Q: What is the starting design, and how does it sit on its target?

A: It is a nanobody against a DUF448 domain-containing protein from Actinomycetota, possibly just one domain of it.

Target: MAALVIRTCIGCRKRACAAQLVRVATVTRGGAMFAVPDVARRLPGRGAWLHSDLSCLALAERRRVFGRALGCIGPIDIGPIQEHYATQHVVTQHG

Starting nanobody: EVQLVESGGGVVQPGGSLRLSCVASRIDFSFNYMAWYRQTPGNQRDWLATIAPSGSTFYADSVKGRFTVSRDNAKNTVYLQMNSLRPEDTALYYCRDEVNNYWGQGTLVTVSS

Predicted starting complex, target first:
Amino acid sequence: MAALVIRTCIGCRKRACAAQLVRVATVTRGGAMFAVPDVARRLPGRGAWLHSDLSCLALAERRRVFGRALGCIGPIDIGPIQEHYATQHVVTQHG
Amino acid sequence: EVQLVESGGGVVQPGGSLRLSCVASRIDFSFNYMAWYRQTPGNQRDWLATIAPSGSTFYADSVKGRFTVSRDNAKNTVYLQMNSLRPEDTALYYCRDEVNNYWGQGTLVTVSS
Repeated sequence: MAALVIRTCIGCRKRACAAQLVRVATVTRGGAMFAVPDVARRLPGRGAWLHSDLSCLALAERRRVFGRALGCIGPIDIGPIQEHYATQHVVTQHG
Repeated sequence: EVQLVESGGGVVQPGGSLRLSCVASRIDFSFNYMAWYRQTPGNQRDWLATIAPSGSTFYADSVKGRFTVSRDNAKNTVYLQMNSLRPEDTALYYCRDEVNNYWGQGTLVTVSS
């Protein structure tokens, strides 16, 4: 039986299996720090975990938790995460 | 209760333009993601565009370069500017609150010669 990895969503603060969450990591590009989706889970550094729903992203944004969760001092551009969530449309059950 | 009301739909010739509006009530617009979708009969609703609270915008490939989403937070309003319209753009257009999962009732756009 494979071990379950449990992480806390930084948006809603509920625990879930890591397989059900998006890992967020940092990269530096041109001297700026970005929060990016780590789909392959290969990026170094302290990661953060989010449910795939925009509600959890919006809650994390409202609470300004990305800096603390990712261990970053200074500004962090969350554009790549916003793009990932906005463009990752799976079939919705809304009529 | 939360309400989303779309307007601005109508009949337009191919190559024409329309501007759709979506007015939201009882939503904290300043922290919300708003989106536009469209639906043809017998098909699922297709995502078109999303605008973040900050004003950052994201588009489906099918409308990139032709449609522009924008917001006016003071008026609780989201817009969809549709240019270079084609008959394939004929659909019922919905706005959606992506955070709270509310839908409007839709506004009809017909593109025909």

All structures and binding effects here are computed rather than measured. Residues are numbered sequentially along each chain, not by an antibody scheme.

The site is mostly helical. In the nanobody's CDR1, F31 rests on target R62, while Y33 lies against target L54, L57, A58 and E61 and hydrogen-bonds to E61 and Q82. In CDR2, T50 meets target A86, and F58 covers target Q82, E83 and A86. Framework W47 lies against target A86, T87 and H89, hydrogen-bonding to the last. In CDR3, E98 and V99 touch target L54 and S55, respectively.

Q: Each step makes substitutions in the parent sequence, the best nanobody so far. Is the R96V variant predicted to be a stronger binder?

A: No, it's a weaker one. Neither arginine nor valine at this CDR3 position holds a steady contact with the target, so the contacts don't explain the loss. The parent sequence stays.

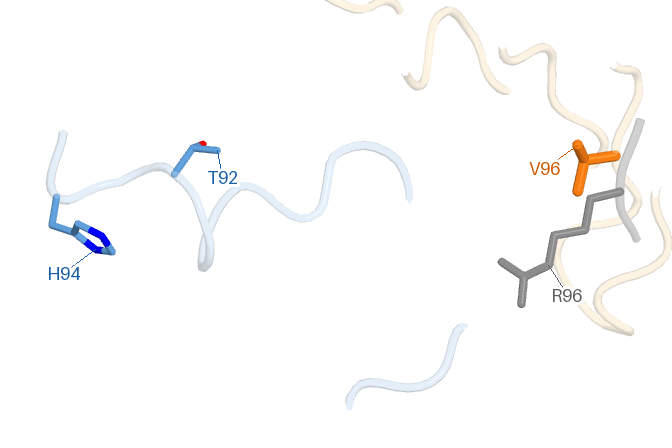
R96V near target T92 and H94, with the old side chain gray, the new one orange and target residues blue. In every panel, a dashed line is a polar contact in that particular model; the text goes by what most predictions agree on, which may be fewer bonds.

Q: Is the D28H, Y33H, S54F variant a weaker or stronger partner for the target?

A: Apparently neither, in the predictions, so it isn't kept. Nanobody position 28 has no steady contact either way. H33 keeps much of tyrosine's packing and the hydrogen bond to target E61, but loses target A58 and Q82. In CDR2, F54 grazes target E61 where serine grazed Q82. Nanobody W47 loses its hydrogen bond while P53, S56 and F58 gain contacts, so the changes may cancel.

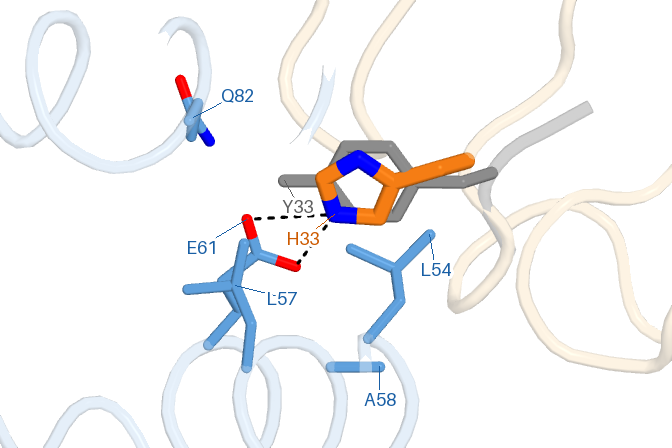
Y33H among target L54, L57, A58, E61 and Q82.

Q: How is the computed thermodynamic favourability of binding affected by S54N?

A: It goes up. Serine only brushes target Q82, whereas the longer asparagine hydrogen-bonds to it, plausibly because two amides can trade donors and acceptors. Nanobody S56 also gains a hydrogen bond to Q82, and E98 gains one to target H89. This variant becomes the parent sequence.

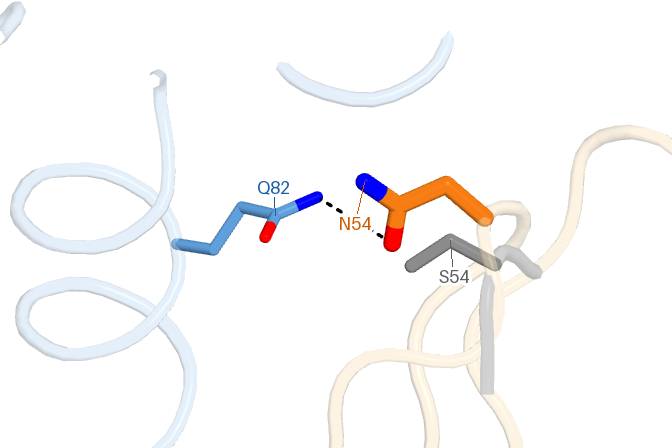
S54N beside target Q82.

Q: Is the S56G, R96P, V99L variant expected to bind more strongly?

A: No, more weakly, and it is dropped. G56 gives up serine's hydrogen bond to target Q82, and P96 loses one that arginine makes to target Q93 in this parent sequence. L99 extends valine's contact with target S55 to L54 and A58. The lost bonds may outweigh that packing, though the effects can't be separated.

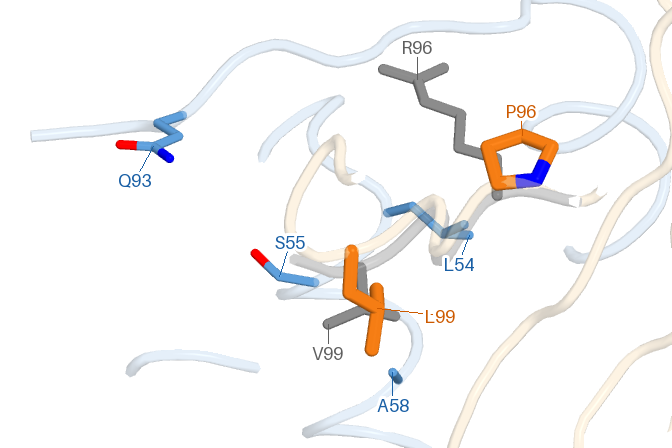
V99L and R96P with target L54, S55, A58 and Q93.

Q: Do F31N, T50E and A52K together make a weaker or stronger predicted partner?

A: Much weaker, it appears, so the parent sequence stands. No reliable binding arrangement emerges, leaving only the old contacts to reason from. The variant removes the ring resting on target R62, and puts charges where threonine met target A86 and, in CDR2, alanine grazed target Q82. Burying those charges could be costly.

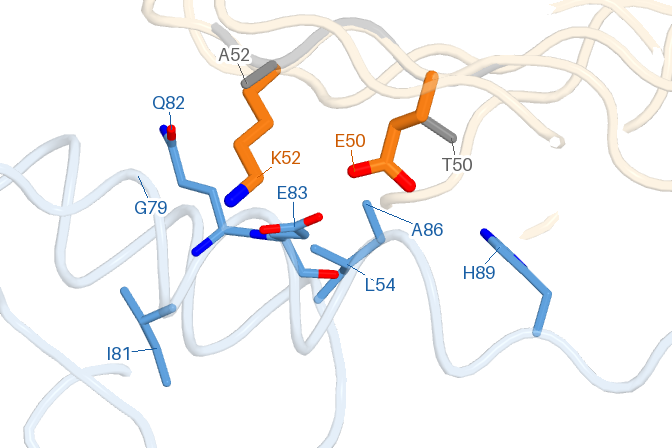
T50E and A52K overlaid on the parent sequence's pose, near target Q82, E83, A86 and H89.

Q: What does T50N alone do to the modelled favourability of binding?

A: It goes down, and threonine stays. Asparagine still touches target A86, but nanobody E98 loses its hydrogen bond to target H89. Threonine's compact, methyl-bearing side chain may suit a nonpolar alanine better than an amide does.

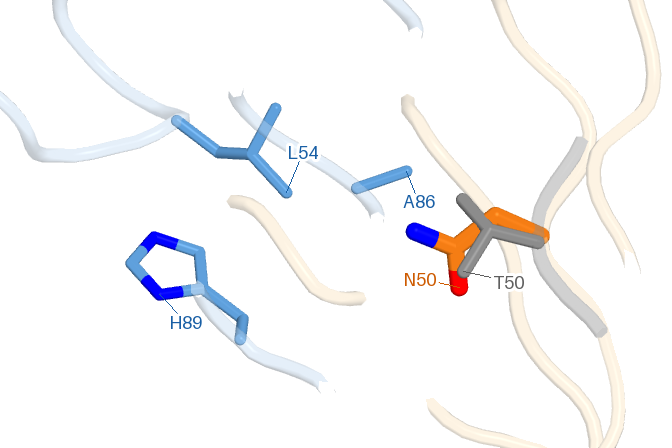
T50N with target L54, A86 and H89.

Q: Is the P53L variant a stronger binder in the predictions?

A: No, it binds about as well and isn't adopted. This CDR2 proline hardly reaches target E61, while leucine settles against both target A58 and E61. Nanobody Y33 loses its hydrogen bond to target Q82, which may offset the added packing.

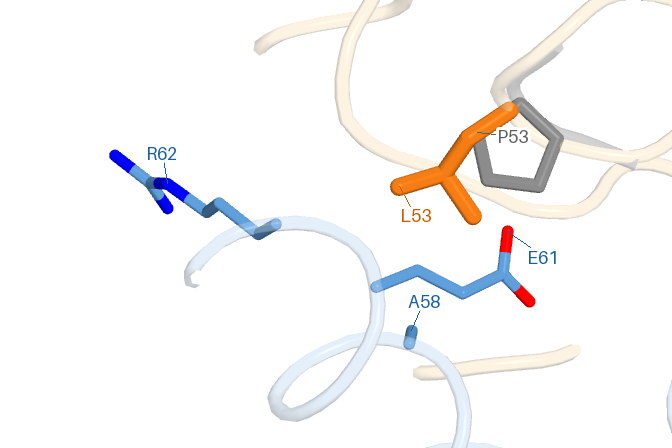
P53L near target A58, E61 and R62.

Q: Is the F31Q, Y33K, E98R variant predicted to be a weaker or stronger partner?

A: Far weaker, with no dependable placement on the target, and it is discarded. It removes both CDR1 rings, which covered the target helix from L54 to R62, and reverses the charge of the residue bonded to target H89. Any of these could be responsible.

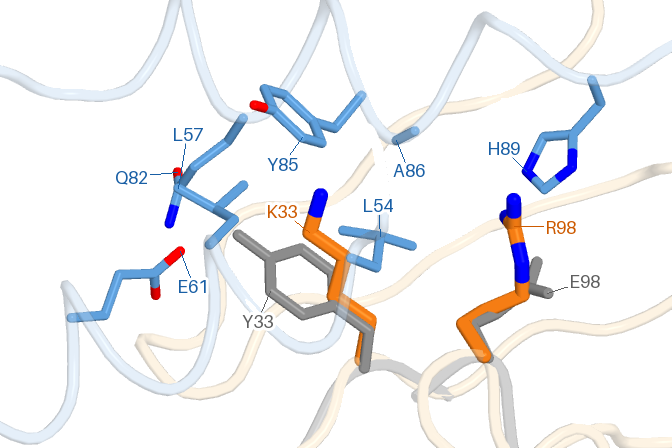
Y33K and E98R overlaid on the parent sequence's pose, near target L54, E61, Q82 and H89.

Q: How does computed favourability respond to T50W, R96D and V99S?

A: It falls sharply, and the parent sequence is unchanged. The complex can't be modelled with confidence. Tryptophan may be too bulky where threonine met target A86, but the variant also replaces the arginine bonded to target Q93 and the valine against target S55.

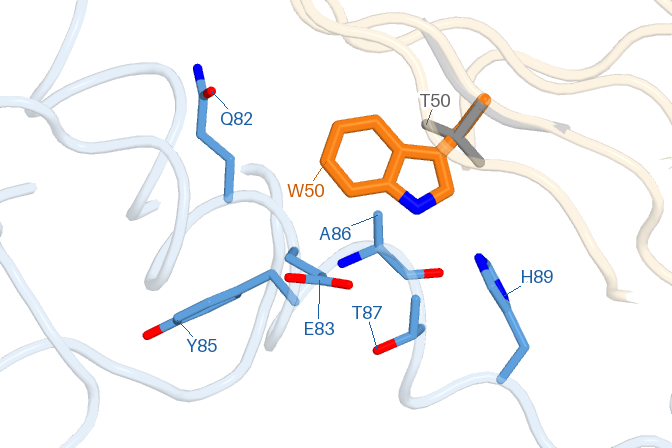
T50W overlaid on the parent sequence's pose, near target Y85, A86, T87 and H89.

Q: Is the F31G, F58Y, E98L variant modelled as a stronger binder?

A: No, a much weaker one, so it is set aside. G31 trades ring packing on target R62 for a backbone hydrogen bond. Y58 keeps phenylalanine's contacts and adds a hydrogen bond to target Q82, yet nanobody N54 and S56 both lose theirs. L98 still touches target L54 but lets go of H89. The new bonds apparently don't cover the losses.

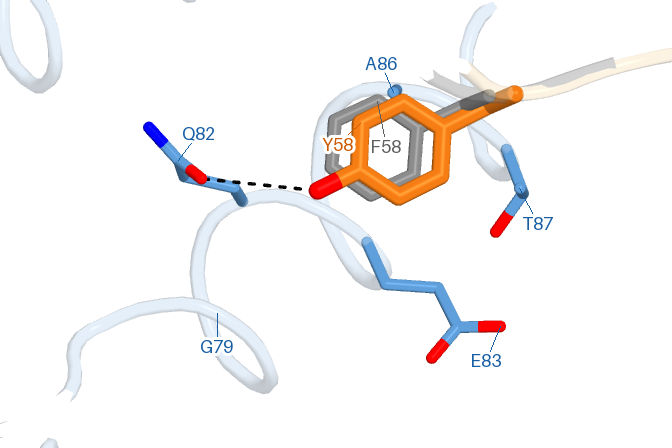
F58Y with target G79, Q82, E83, A86 and T87.

Q: Does T57A give a weaker or stronger partner?

A: Neither, according to the predictions. This CDR2 position has no lasting target contact as threonine or alanine, which fits the lack of effect. Threonine is retained.

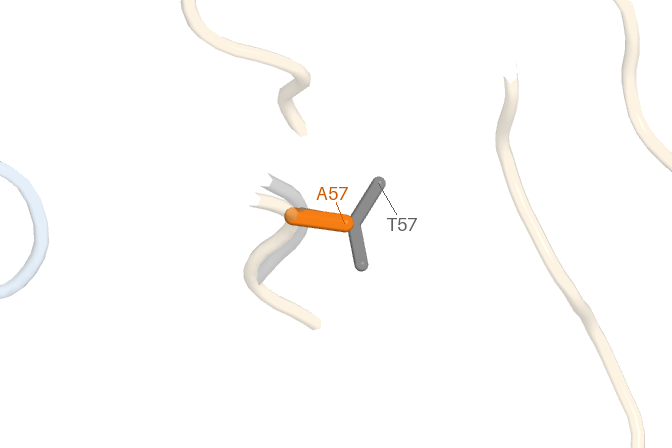
T57A, with no target residue close enough to be drawn.

Q: How is predicted favourability affected by Y33T, P53I and F58Y?

A: It drops a long way, and none is carried forward. With no trustworthy structure, the new contacts are unknown. Threonine seems too short to span target L54, E61 and Q82 as tyrosine does, but the substitutions beside target E61 and over target Q82, E83 and A86 may contribute too.

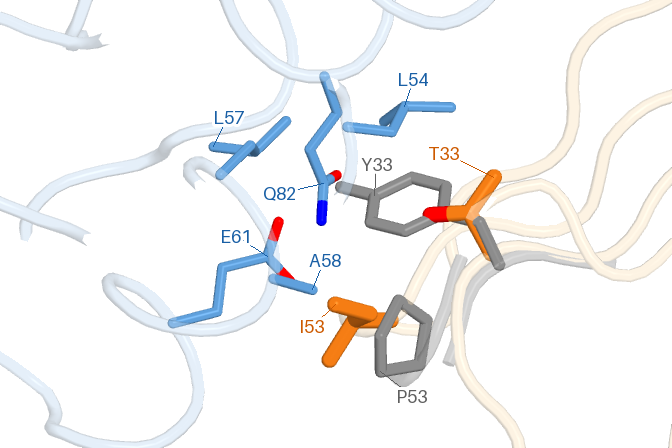
Y33T and P53I overlaid on the parent sequence's pose, near target L54, A58, E61 and Q82.

Q: Is the S56R variant expected to be a stronger binder?

A: No, it binds about as well, so serine stays. Arginine reaches a salt bridge with D77, in a target loop, and lies against target G79. But serine's hydrogen bond to target Q82 goes, as does that of nanobody N54, which looks like an even trade.

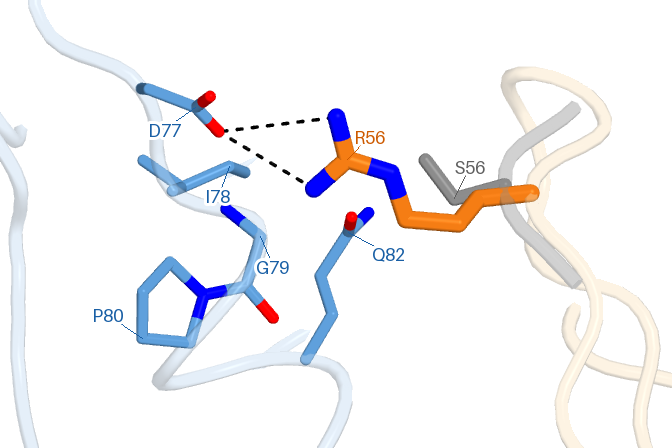
S56R with target D77, G79 and Q82.

Q: Is the S56Y, F58K, E98Y variant a weaker or stronger partner, as computed?

A: Far weaker, it appears, and it isn't kept. Its position on the target is uncertain. It replaces the serine bonded to target Q82, the ring over target Q82, E83 and A86, and the glutamate bonded to target H89. Lysine could in principle pair with E83, but it lacks a ring's flat packing surface.

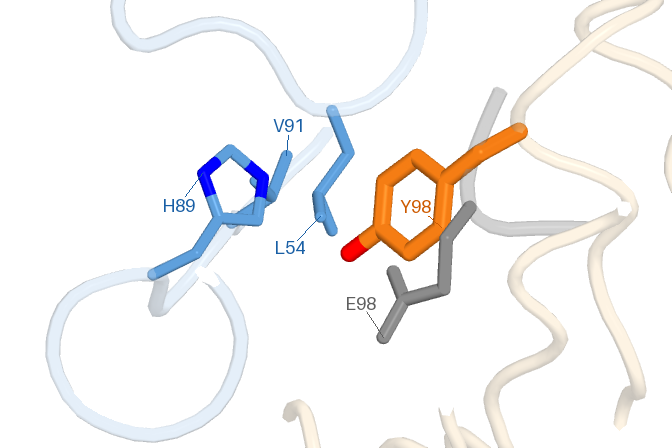
E98Y near target L54, H89 and V91.

Q: What happens to modelled favourability with F31S, N54S and F58Y?

A: It goes down steeply, leaving the parent sequence in place. S31 only skims target A58 and R62, and S54 undoes the earlier gain at target Q82. Nanobody Y33 and S56 lose their bonds to Q82 as well, and Y33 slips off target L57. Y58 adds contact with target T87, apparently too little to compensate.

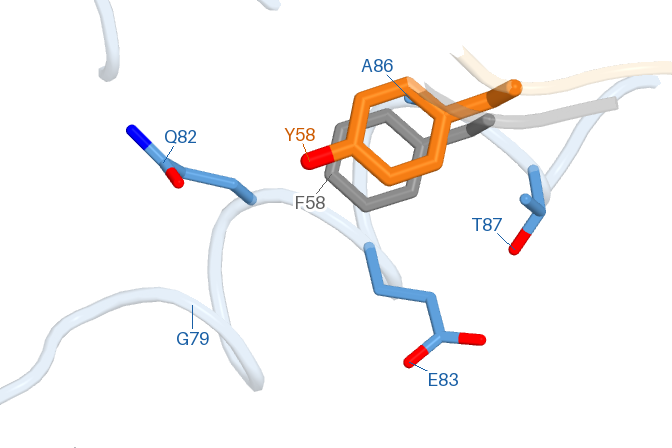
F58Y beside target Q82, E83, A86 and T87.

Q: Is the N54R, F58L, R96W variant predicted to bind more strongly?

A: No, far more weakly, and it is dropped. No convincing complex forms in the model. The residues bonded to target Q82 and Q93 are replaced along with the ring over target Q82, E83 and A86, so no single substitution can be blamed.

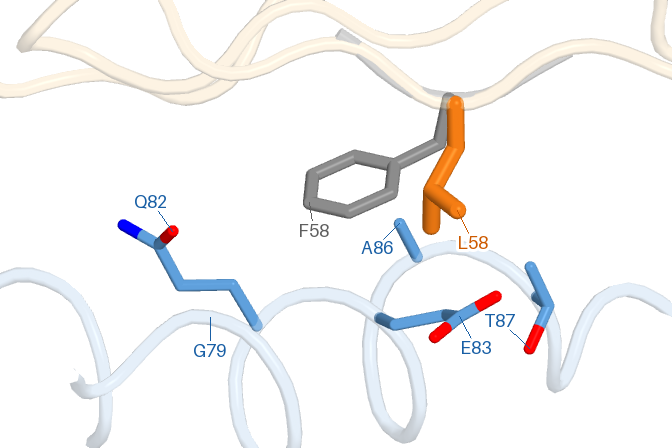
F58L overlaid on the parent sequence's pose, near target Q82, E83 and A86.

Q: Do N32T, P53L and S56R make a weaker or stronger partner?

A: Stronger, the predictions suggest, and this becomes the parent sequence. L53 rests on target E61, which proline only grazed. R56 swaps serine's bond to target Q82 for the D77 salt bridge and G79 contact, and this time nanobody N54 keeps its own bond to Q82. Nanobody V99 gains target L54, although Y33 loses target L57 and A58, and E98 loses its bond to target H89.

Position 32, in CDR1, has no steady contact before or after. P53L and S56R each make little difference alone, and N32T is never tried alone, so the credit belongs to the combination.

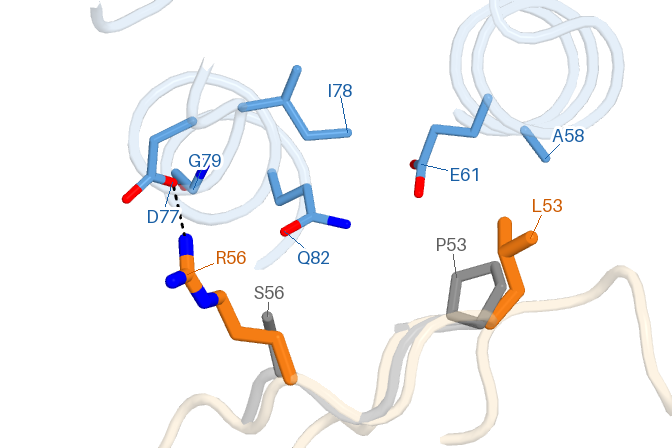
S56R and P53L with target A58, E61, D77, G79 and Q82.

Q: How is the computed favourability of binding affected by Y33L?

A: It falls greatly, with no reliable binding arrangement left, so tyrosine stays. Tyrosine lies against target L54 and E61 and hydrogen-bonds to E61 and Q82. Leucine has neither a ring nor a polar side-chain group, suggesting that hydrophobicity alone isn't enough here.

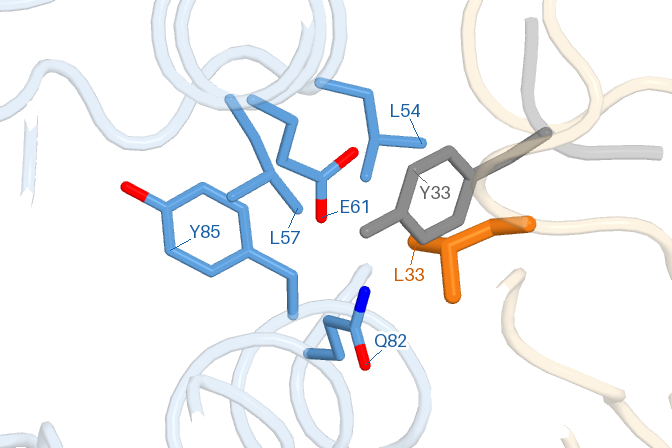
Y33L near target L54, L57, E61 and Q82.

Q: Is the L53I variant a stronger binder in the model?

A: No, it binds about as well, and leucine is retained. Isoleucine keeps the contact with target E61 and adds target A58, so this spot seems to accept either branched shape.

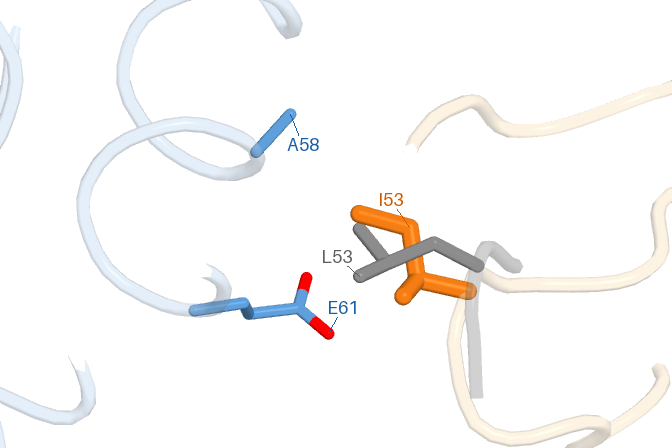
L53I beside target A58 and E61.

Q: Which design comes out best overall?

A: The one carrying N32T, P53L, S54N and S56R, which is predicted to bind far better than the start.

Final nanobody: EVQLVESGGGVVQPGGSLRLSCVASRIDFSFTYMAWYRQTPGNQRDWLATIALNGRTFYADSVKGRFTVSRDNAKNTVYLQMNSLRPEDTALYYCRDEVNNYWGQGTLVTVSS

Its interface is modelled with confidence. Besides the new CDR2 contacts, it shows a salt bridge from nanobody D28 to target R62 and a hydrogen bond from framework Y37 to target H89.

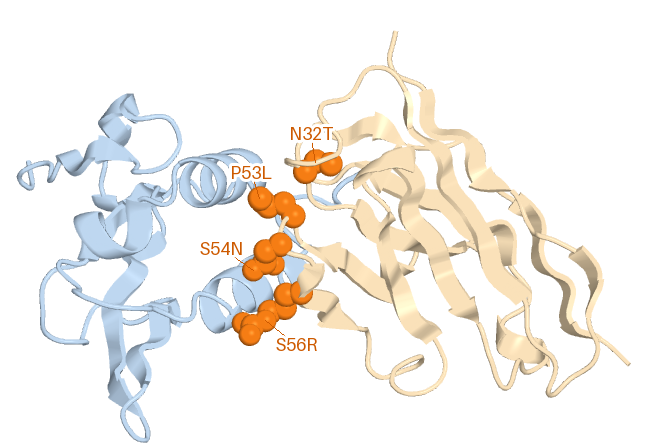
The final complex, with the target pale blue, the nanobody pale orange and side chains that differ from the start as orange spheres.

Q: What does this target want from a binder?

A: The predictions favour a ring with a polar group at nanobody position 33, lying on target L54 and E61 and hydrogen-bonding to E61 and Q82. Tyrosine serves, and histidine is tolerated in one combination. They also favour asparagine at 54, bonded to target Q82, and a compact threonine at 50 against target A86.

Leucine or isoleucine at 53, on target E61, and arginine at 56, paired with target D77, are favoured in combination with T32. Nanobody F31 on target R62, F58 over target Q82, E83 and A86, and E98 and V99 by target L54 look worth keeping, though they are only ever changed alongside other residues. Framework W47 stays against target H89 but is never varied. Every variant lacking nanobody R96 fares worse, despite its inconstant contact.

The predictions argue against nonaromatic residues at 33 and an amide at 50, and less certainly against bulk or charge at 50. They also disfavour adding packing at the expense of the hydrogen bonds around target Q82, since more contact alone often brings no predicted gain.